An antibody Fv against a Streptomyces PASTA domain-containing protein, one variant at a time

Target, a PASTA domain-containing protein from unclassified Streptomyces (possibly one domain of it): MAFMKETADSGKGFSLKDATTLGRYIYPGAADGYVVCFEKEVPDLEAVDLYAVPDKENCPARLGGKAPAPRVPDLNGKQVEQSLVEVLVTGYNPKRVKVVEAGDPNRVIEPKPAAKWRVCAQKPRAGTVFDASDELRLQAAKKCP
Starting antibody Fv, heavy chain (VH) then light chain (VL): VH: QVQLQESGPGLVAPSQSLSITCTVSGFSLTDSIVNWVRQPPGKGLEWLGMISKKDLKLYNSALKSRLSISKDNSKSQVFLKMNSLHTDDTARYYCARKSLFDLDYWGQGTTVTVSS VL: DIVLTQSPASLSASVGETVTITCRASGNIDGTLAWYQQKQGKSPQLLVYYEDNLADGVPSRFSGSGSGTQYSLKINSLQPDDFGSYYCQHSKFAPATFGGGTKLEIK

Predicted structure:
Amino acid sequence: MAFMKETADSGKGFSLKDATTLGRYIYPGAADGYVVCFEKEVPDLEAVDLYAVPDKENCPARLGGKAPAPRVPDLNGKQVEQSLVEVLVTGYNPKRVKVVEAGDPNRVIEPKPAAKWRVCAQKPRAGTVFDASDELRLQAAKKCP
Amino acid sequence: QVQLQESGPGLVAPSQSLSITCTVSGFSLTDSIVNWVRQPPGKGLEWLGMISKKDLKLYNSALKSRLSISKDNSKSQVFLKMNSLHTDDTARYYCARKSLFDLDYWGQGTTVTVSS
Amino acid sequence: DIVLTQSPASLSASVGETVTITCRASGNIDGTLAWYQQKQGKSPQLLVYYEDNLADGVPSRFSGSGSGTQYSLKINSLQPDDFGSYYCQHSKFAPATFGGGTKLEIK
Repeated sequence: MAFMKETADSGKGFSLKDATTLGRYIYPGAADGYVVCFEKEVPDLEAVDLYAVPDKENCPARLGGKAPAPRVPDLNGKQVEQSLVEVLVTGYNPKRVKVVEAGDPNRVIEPKPAAKWRVCAQKPRAGTVFDASDELRLQAAKKCP
Repeated sequence: QVQLQESGPGLVAPSQSLSITCTVSGFSLTDSIVNWVRQPPGKGLEWLGMISKKDLKLYNSALKSRLSISKDNSKSQVFLKMNSLHTDDTARYYCARKSLFDLDYWGQGTTVTVSS
Repeated sequence: DIVLTQSPASLSASVGETVTITCRASGNIDGTLAWYQQKQGKSPQLLVYYEDNLADGVPSRFSGSGSGTQYSLKINSLQPDDFGSYYCQHSKFAPATFGGGTKLEIK
């Protein structure tokens, strides 16, 4: 958090990026749970890219160092809103997360109107090793069969 | 249900300070981020700053020397203070909740007029 | 800071027409763009988040699109209730700045 405040106080904008090879998306709503490891200036935008890890992890020795991959959380029975937060915090890019209607996995539905619906199934399954390139699909319904 | 409500002074003289309180309900300030946004009459929205779940505070760079955001989690209140007011600070002031769905809930806003 | 340039600043259109409002970012924001509608005398309301997702109660005649630095809000079959101002906002960088707005007048 100190680097984020210091960067903003200097009059520069900032973004948060994964400091490791995992390529995790950093959910802005959880940003205050991260530790900044490295920074790179983005002069064209009067901004700084801040490379970070979760505060429970250690910074890698160098930018792009290895880290243990997290695992896909168990979302079964949870509300869509809670599930979306959990997968974003795991490191999934929101554009790679789809909510689909249970019983019709080809029908993508809008997440916000379905925020209180329940997750009935997920792909990849809970415990799958995180991969930033994976698409995550949550099958949801108002009431699971 | 999520609600935010701003309460401010209405009329304030130049060079004095502005204080606005955002009272929230239906969510906890330990679980959500609150943003402050203002809108001068007939003009667009201007982001002022935010306070995070763990008290990270970020401010509009042009205004940061005059702005202070704080909160009291137990009272469900977020506070905006602006010093050294100018007539150009006349605006409607909003607080809004930031969720994974962006600024999904806004207060009704409170109008502050800075005039002699 | 990222600058969002909206165009047009204002437009007039008839009921039933299709209009498109654009938002250009000064740097890549990777689809982290929201659109807000503000009717006269009211608070802004979220229309679109993450570039193309519709908020609660937003009719399907609204759609967001774009990538990188170029984004659009399209309103098909314009209705009288769509009259008002529209703002884009990014969230890729802090601070999360707004576009200058687009005033939509229905004739």

Residues of the antibody carry the prefix H: or L:, and residues without a prefix belong to the target. Antibody numbering runs sequentially along each chain rather than following an antibody scheme. All the structures here, and every effect on binding, came from a structure prediction model; nothing was measured in a laboratory.

The modelled site has three parts. CDR-H2 lay along target residues Met1, Phe14, Gly29, Asp32 and Asp55, with lysines facing the two aspartates. CDR-H3 sat on Tyr27, Glu81, Leu84, Pro111, Lys112 and Ala115, mostly through H:Leu100 and H:Phe101. The light chain covered the rest: CDR-L2 met the charged residues Lys95, Glu110 and Lys112, while CDR-L3 rested on the strand around Phe14, Ser15, Leu45 and Ala47. Each variant below was built on the running best, which at first was the starting antibody.

The first variant carried L:p.Ala55Ile, in CDR-L2. The alanine was only marginally in contact with Lys112. The variant was predicted to bind worse, and the running best was kept. The isoleucine gained nothing at Lys112, while several heavy-chain contacts disappeared, including those of H:Lys53 with Gly29 and H:Phe101 with Lys112. The extra bulk probably brought no compensating contact.

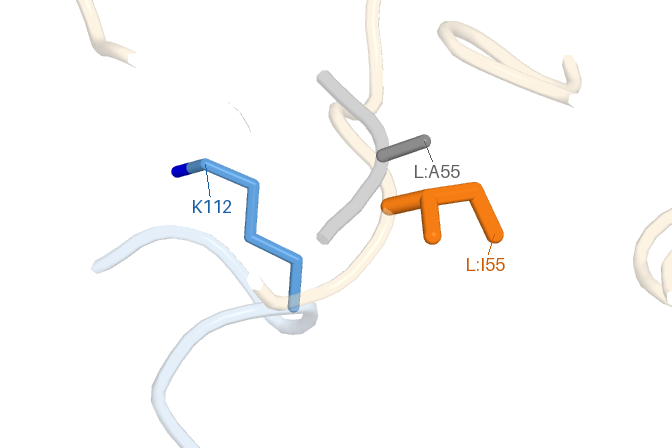
Close-up of L:p.Ala55Ile, with the old side chain in gray, the new one in orange and target residue Lys112 in blue. Here and below, any dashes link polar atoms that lie close in one sampled model; a bond that most other predictions lack is treated as absent in the text.

Next came H:p.Phe101Ser, in CDR-H3. The phenylalanine lay against Glu81, Leu84, Pro111, Lys112 and Ala115. Computed binding went down by a large margin, so the mutation was dropped. The model no longer placed the antibody reliably, so no new contacts can be read. A small, polar serine probably cannot replace the hydrophobic surface of the ring.

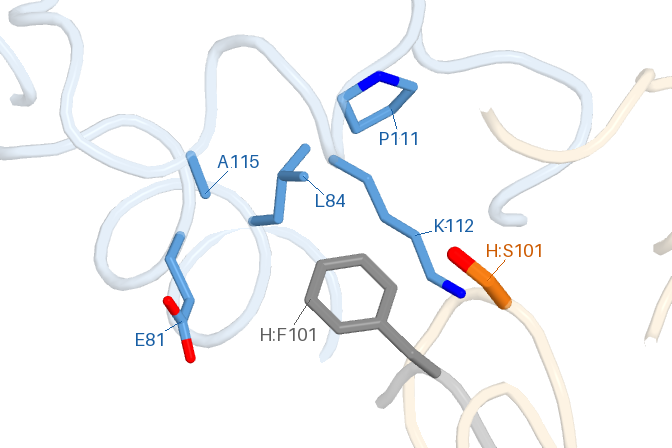
Close-up of H:p.Phe101Ser with target residues Glu81, Leu84, Pro111, Lys112 and Ala115.

L:p.Leu54Val changed a CDR-L2 residue whose one listed contact was a hydrogen bond from its backbone to Glu110. Predicted binding was essentially unchanged, and the mutation was not carried forward. The valine kept the same bond, as might be expected when the contact does not involve the side chain.

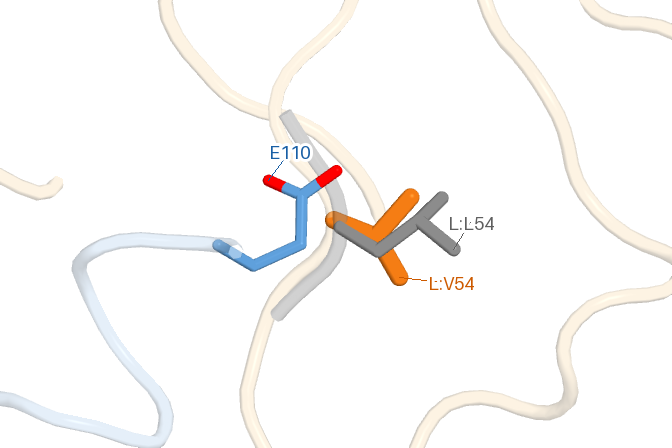
Close-up of L:p.Leu54Val with target residue Glu110.

A double variant followed, H:p.Phe101Val + L:p.Tyr49Gln. H:Phe101 had the broad contacts already described, and the framework residue L:Tyr49 lay on Lys112 and hydrogen-bonded to its backbone. The variant ranked far worse and was set aside. The valine only grazed Tyr27, the glutamine had no lasting contact, and the salt bridge between L:Asp56 and Lys112 was gone. Both mutations removed aromatic surface, which probably hurt, but their shares cannot be separated.

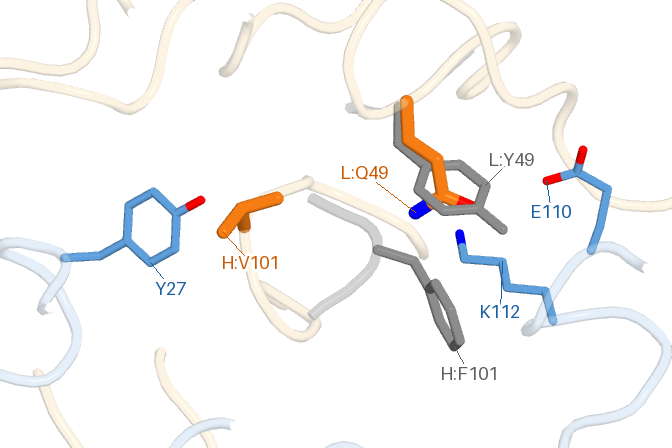
Close-up of H:p.Phe101Val + L:p.Tyr49Gln, the old antibody laid onto the new pose, with target residues Tyr27, Glu110 and Lys112.

L:p.Phe93Glu + L:p.Ala94Gly altered two neighbors in CDR-L3. L:Phe93 lay against Phe14, Ser15, Leu45 and Ala47; L:Ala94 touched Phe14 and shared a backbone-to-backbone hydrogen bond with it. The pair showed a predicted loss, and the running best stood. The glutamate hydrogen-bonded to the backbone of Phe14 and Ser15 but no longer covered Leu45 or Ala47, while the glycine kept its backbone bond. A charged side chain is probably a poor match for this largely hydrophobic patch, though the glycine may have contributed.

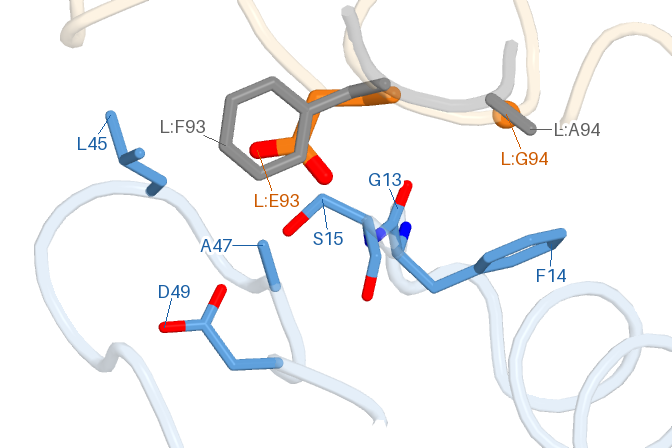
Close-up of L:p.Phe93Glu + L:p.Ala94Gly with target residues Gly13, Phe14, Ser15, Leu45, Ala47 and Asp49.

L:p.Asp52Asn, in CDR-L2, replaced an aspartate that formed a salt bridge with Lys95. The variant ranked level with the running best, which was retained. The asparagine made a hydrogen bond to Lys95 instead, and that polar contact was apparently enough.

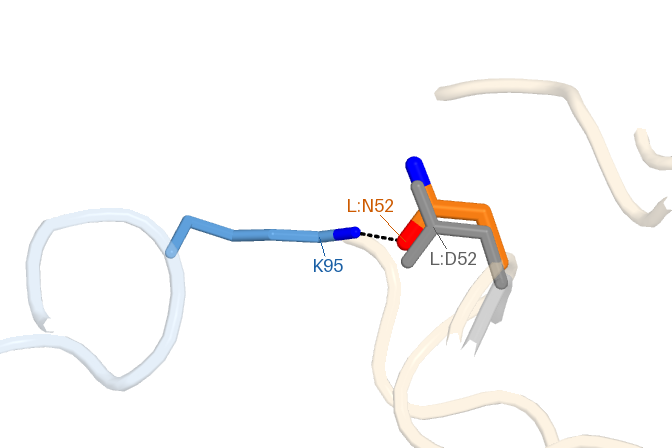
Close-up of L:p.Asp52Asn with target residue Lys95.

L:p.Leu54Arg returned to the CDR-L2 position where the leucine offered Glu110 only a backbone hydrogen bond. This variant was predicted to bind better and became the running best. The backbone bond remained, and the arginine added a salt bridge with Glu110. The likely reason is the pairing of opposite charges.

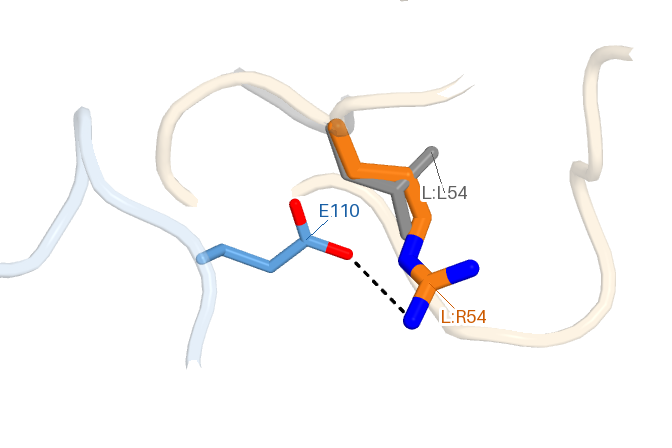
Close-up of L:p.Leu54Arg with target residue Glu110.

H:p.Leu100Pro was made in CDR-H3, on top of L:Arg54. The leucine lay against Tyr27, Glu81 and Leu84, and its backbone hydrogen-bonded to Tyr27. Predicted binding was stronger, and the proline was carried forward. It touched Glu81, Leu84 and Val85 but lost the bond to Tyr27. Elsewhere, H:Arg97 formed a salt bridge with Glu81 and L:Asn53 a hydrogen bond to Glu110, while H:Lys53 lost its bond to the backbone of Gly29. The new polar contacts may explain the gain, but the model does not show which mattered.

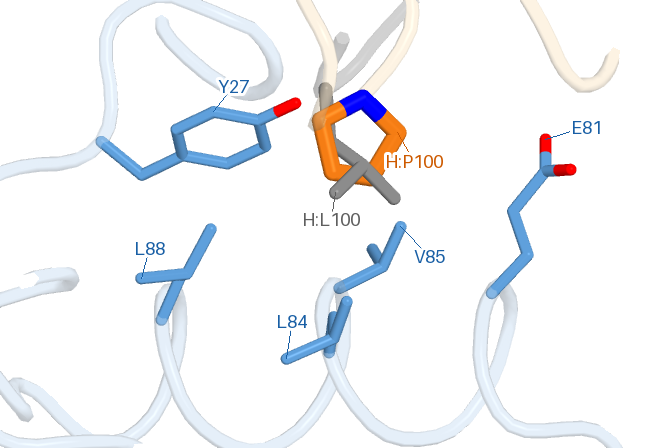
Close-up of H:p.Leu100Pro with target residues Tyr27, Glu81, Leu84, Val85 and Leu88.

H:p.Phe101Met + L:p.Arg54Asp combined the CDR-H3 phenylalanine, still on its five target residues, with the CDR-L2 arginine that paired with Glu110. Computed binding fell sharply, and neither mutation was kept. The methionine reached only Glu81 and Leu84, and the aspartate merely brushed Pro111. Lost aromatic surface and a negative charge placed near Glu110 are both plausible causes, and this variant cannot weigh them.

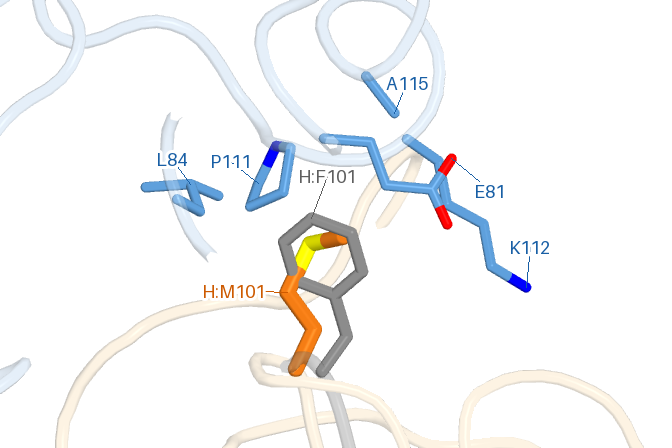
Close-up of H:p.Phe101Met with target residues Glu81, Leu84, Pro111, Lys112 and Ala115.

L:p.Arg54Leu put the original leucine back, now alongside H:Pro100, and so removed the arginine's salt bridge with Glu110. There was no real change in predicted binding, and the running best kept its arginine. The leucine rested against Glu110 and held the backbone hydrogen bond. The salt bridge therefore seems to matter less in this context than its earlier gain suggested.

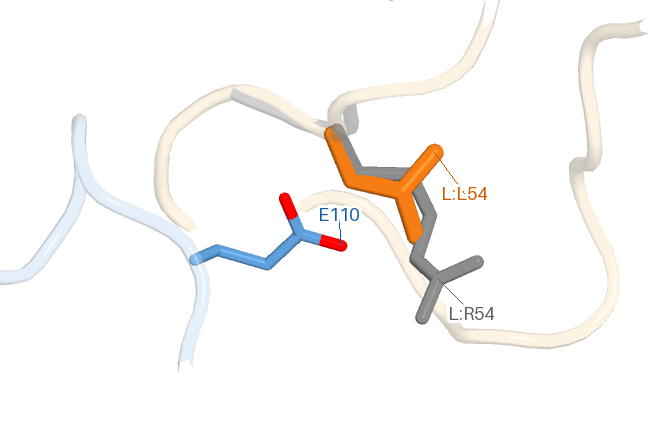
Close-up of L:p.Arg54Leu with target residue Glu110.

H:p.Leu58Lys changed a CDR-H2 leucine lying on Phe14. The variant was predicted to bind far worse and was rejected. The lysine made only slight contact with Ala8 and Phe14, and nearby H:Lys64 no longer lay against Asp9. A charged side chain is probably a poor substitute for a hydrophobic one facing an aromatic ring.

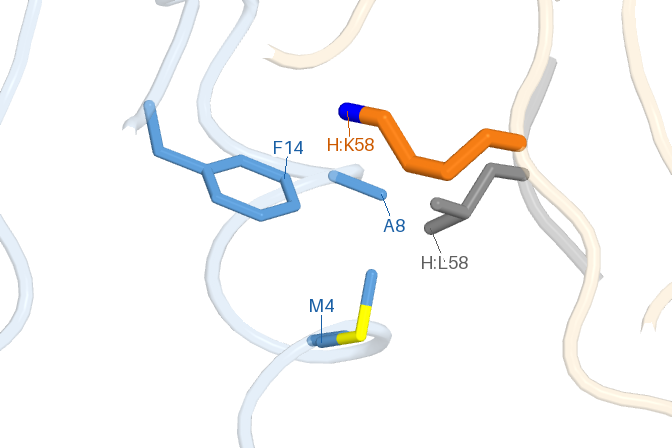
Close-up of H:p.Leu58Lys with target residues Met4, Ala8 and Phe14.

L:p.Ser91Gly, in CDR-L3, affected a serine that came only just within reach of Pro28. It ranked about equal to the running best, which did not change. The glycine was equally peripheral, so little was probably at stake.

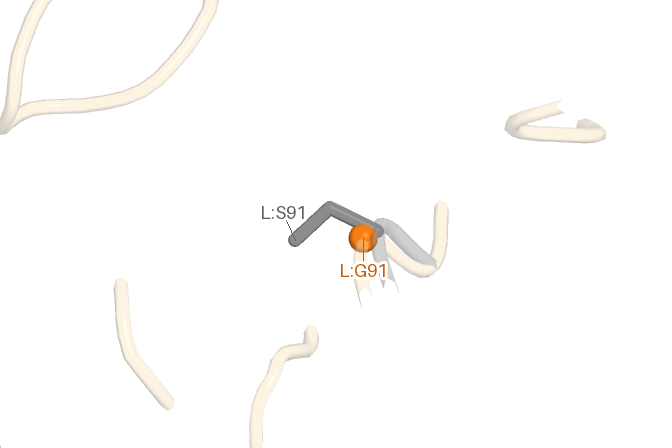
Close-up of L:p.Ser91Gly, where no target residue is close enough to be drawn.

L:p.Asp56Thr + L:p.Ser91Thr joined that same marginal serine with a CDR-L2 aspartate that lay on Lys112 and formed a salt bridge with it. The predicted loss was large, and the pair was discarded. The threonine at 56 still touched Lys112 but without the salt bridge, the one at 91 remained marginal, and H:Pro100 lost Leu84. The missing charge pair is the likelier cause, though neither mutation was tested alone.

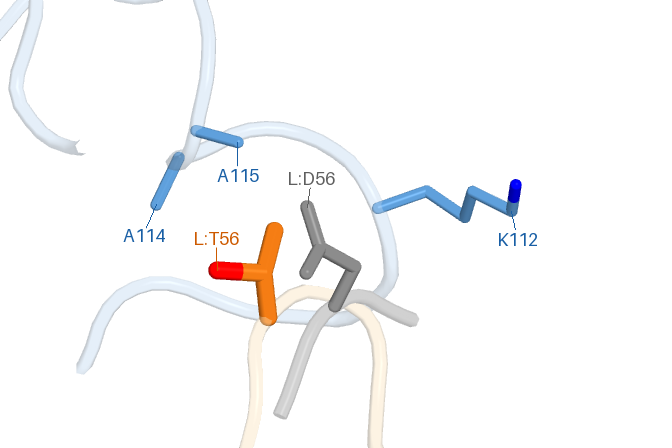
Close-up of L:p.Asp56Thr, the old antibody laid onto the new pose, with target residues Lys112, Ala114 and Ala115.

L:p.Asn53Arg replaced a CDR-L2 asparagine that hydrogen-bonded to Glu110. Predicted binding held steady, and the asparagine stayed. The arginine hydrogen-bonded to the backbone of Pro94 and Val97 and lay against Pro111, but it also came near Lys98 of the target. Those new contacts may have been offset by the repulsion between two positive charges.

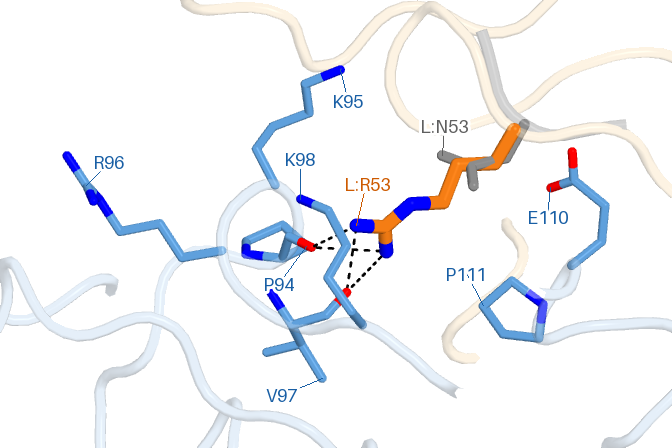
Close-up of L:p.Asn53Arg with target residues Pro94, Lys95, Arg96, Val97, Lys98, Glu110 and Pro111.

H:p.Lys98Arg + L:p.Phe93Arg paired a CDR-H3 lysine that had no steady contact with the CDR-L3 phenylalanine on Phe14, Ser15, Leu45 and Ala47. The variant scarcely differed from the running best in predicted binding and was not adopted. H:Arg98 just reached Pro28. L:Arg93 kept all four neighbors and added a salt bridge with Asp49, but it also sat near the target's Lys17. Favorable and unfavorable charges may have balanced.

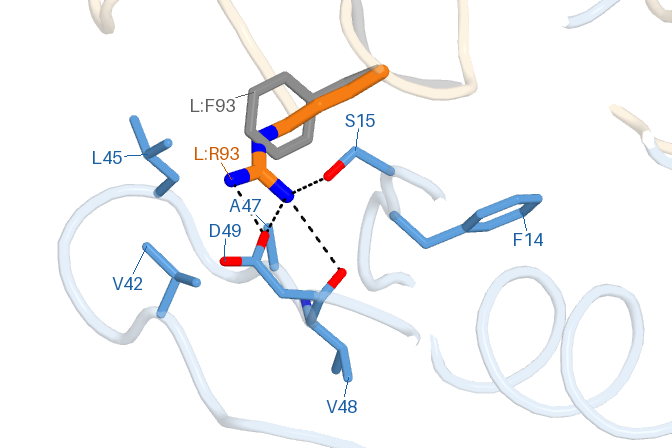
Close-up of L:p.Phe93Arg with target residues Phe14, Ser15, Val42, Leu45, Ala47, Val48 and Asp49.

L:p.Phe93Tyr + L:p.Ala94Phe changed the same CDR-L3 phenylalanine together with the alanine touching Phe14. Computed binding went up, and both mutations entered the running best. The tyrosine kept all four of the phenylalanine's neighbors and added a hydrogen bond to Asp49. The new phenylalanine lay on Ala8 as well as Phe14 and kept its backbone bond. Added aromatic surface and the extra polar contact both suit the patch, but the gain cannot be divided between them.

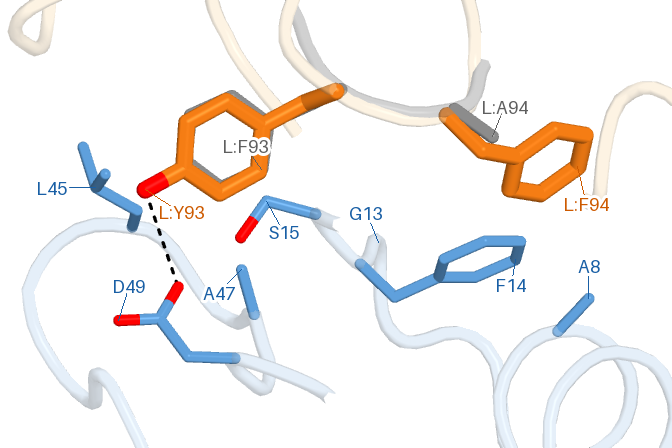
Close-up of L:p.Phe93Tyr + L:p.Ala94Phe with target residues Ala8, Gly13, Phe14, Ser15, Leu45, Ala47 and Asp49.

H:p.Ser99Asn + L:p.Tyr93Ser altered a CDR-H3 serine whose backbone hydrogen-bonded to Tyr27, and the newly placed tyrosine. The variant ranked far worse, and the running best survived. The asparagine barely met Lys112, the new serine touched only Ser15, and the salt bridge between H:Arg97 and Glu81 was lost. Losing the aromatic ring probably did much of the harm, but the asparagine's share is unknown.

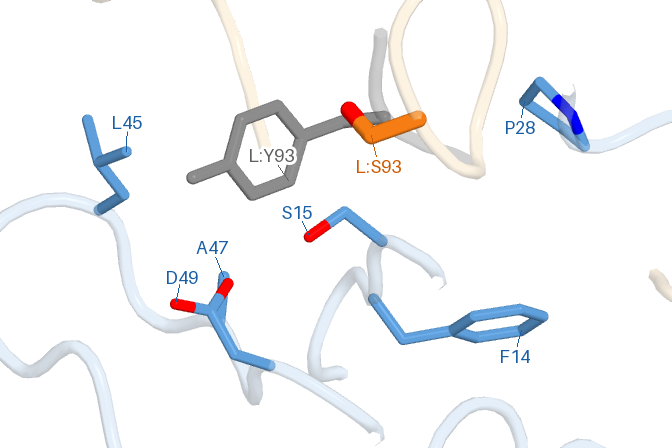
Close-up of L:p.Tyr93Ser with target residues Phe14, Ser15, Pro28, Leu45, Ala47 and Asp49.

The overall best was therefore the antibody carrying L:p.Leu54Arg + H:p.Leu100Pro + L:p.Phe93Tyr + L:p.Ala94Phe. It was predicted to bind far better than the starting antibody, with a confidently modelled interface.

Best design, VH then VL: VH: QVQLQESGPGLVAPSQSLSITCTVSGFSLTDSIVNWVRQPPGKGLEWLGMISKKDLKLYNSALKSRLSISKDNSKSQVFLKMNSLHTDDTARYYCARKSPFDLDYWGQGTTVTVSS VL: DIVLTQSPASLSASVGETVTITCRASGNIDGTLAWYQQKQGKSPQLLVYYEDNRADGVPSRFSGSGSGTQYSLKINSLQPDDFGSYYCQHSKYFPATFGGGTKLEIK

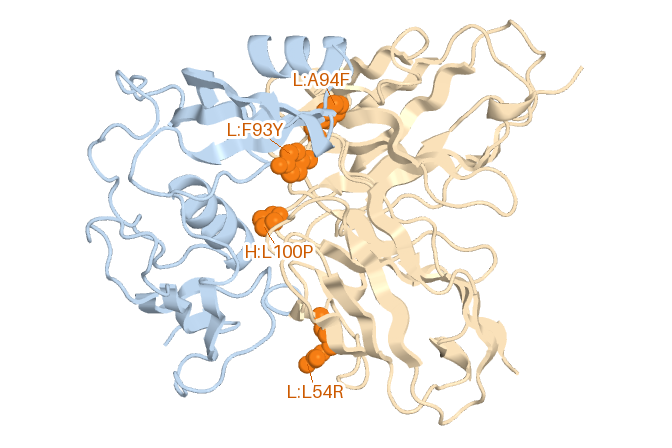
The whole final complex, with the target in pale blue, the antibody in pale orange and the side chains that differ from the start as orange spheres.

What the predictions favor for this target is a hydrophobic core ringed by matched charges. H:101 should stay phenylalanine, facing Glu81, Leu84, Pro111, Lys112 and Ala115: serine alone was very costly, and valine and methionine failed in combinations. H:58 needs a hydrophobic side chain against Phe14, not a lysine. L:93 suits an aromatic residue, with tyrosine also reaching Asp49; arginine was tolerated there alongside a second mutation, whereas the pairs containing glutamate or serine did poorly. Phenylalanine at L:94 is favored only as tyrosine's partner, since it was never tried alone. Proline at H:100 was favored by itself.

Around that core, an acidic or polar residue at L:52 suits Lys95, and an acidic one at L:56 probably suits Lys112. L:54 is forgiving: arginine helped once, yet leucine later did as well, and the aspartate there appeared only in a losing pair. L:53 accepted asparagine or arginine, and L:91 accepted glycine. It seems wise to avoid added bulk at L:55 and, less certainly, the loss of the tyrosine at L:49. The CDR-H2 lysines facing Asp32 and Asp55 look well matched in charge, but they were never varied, so their importance remains untested.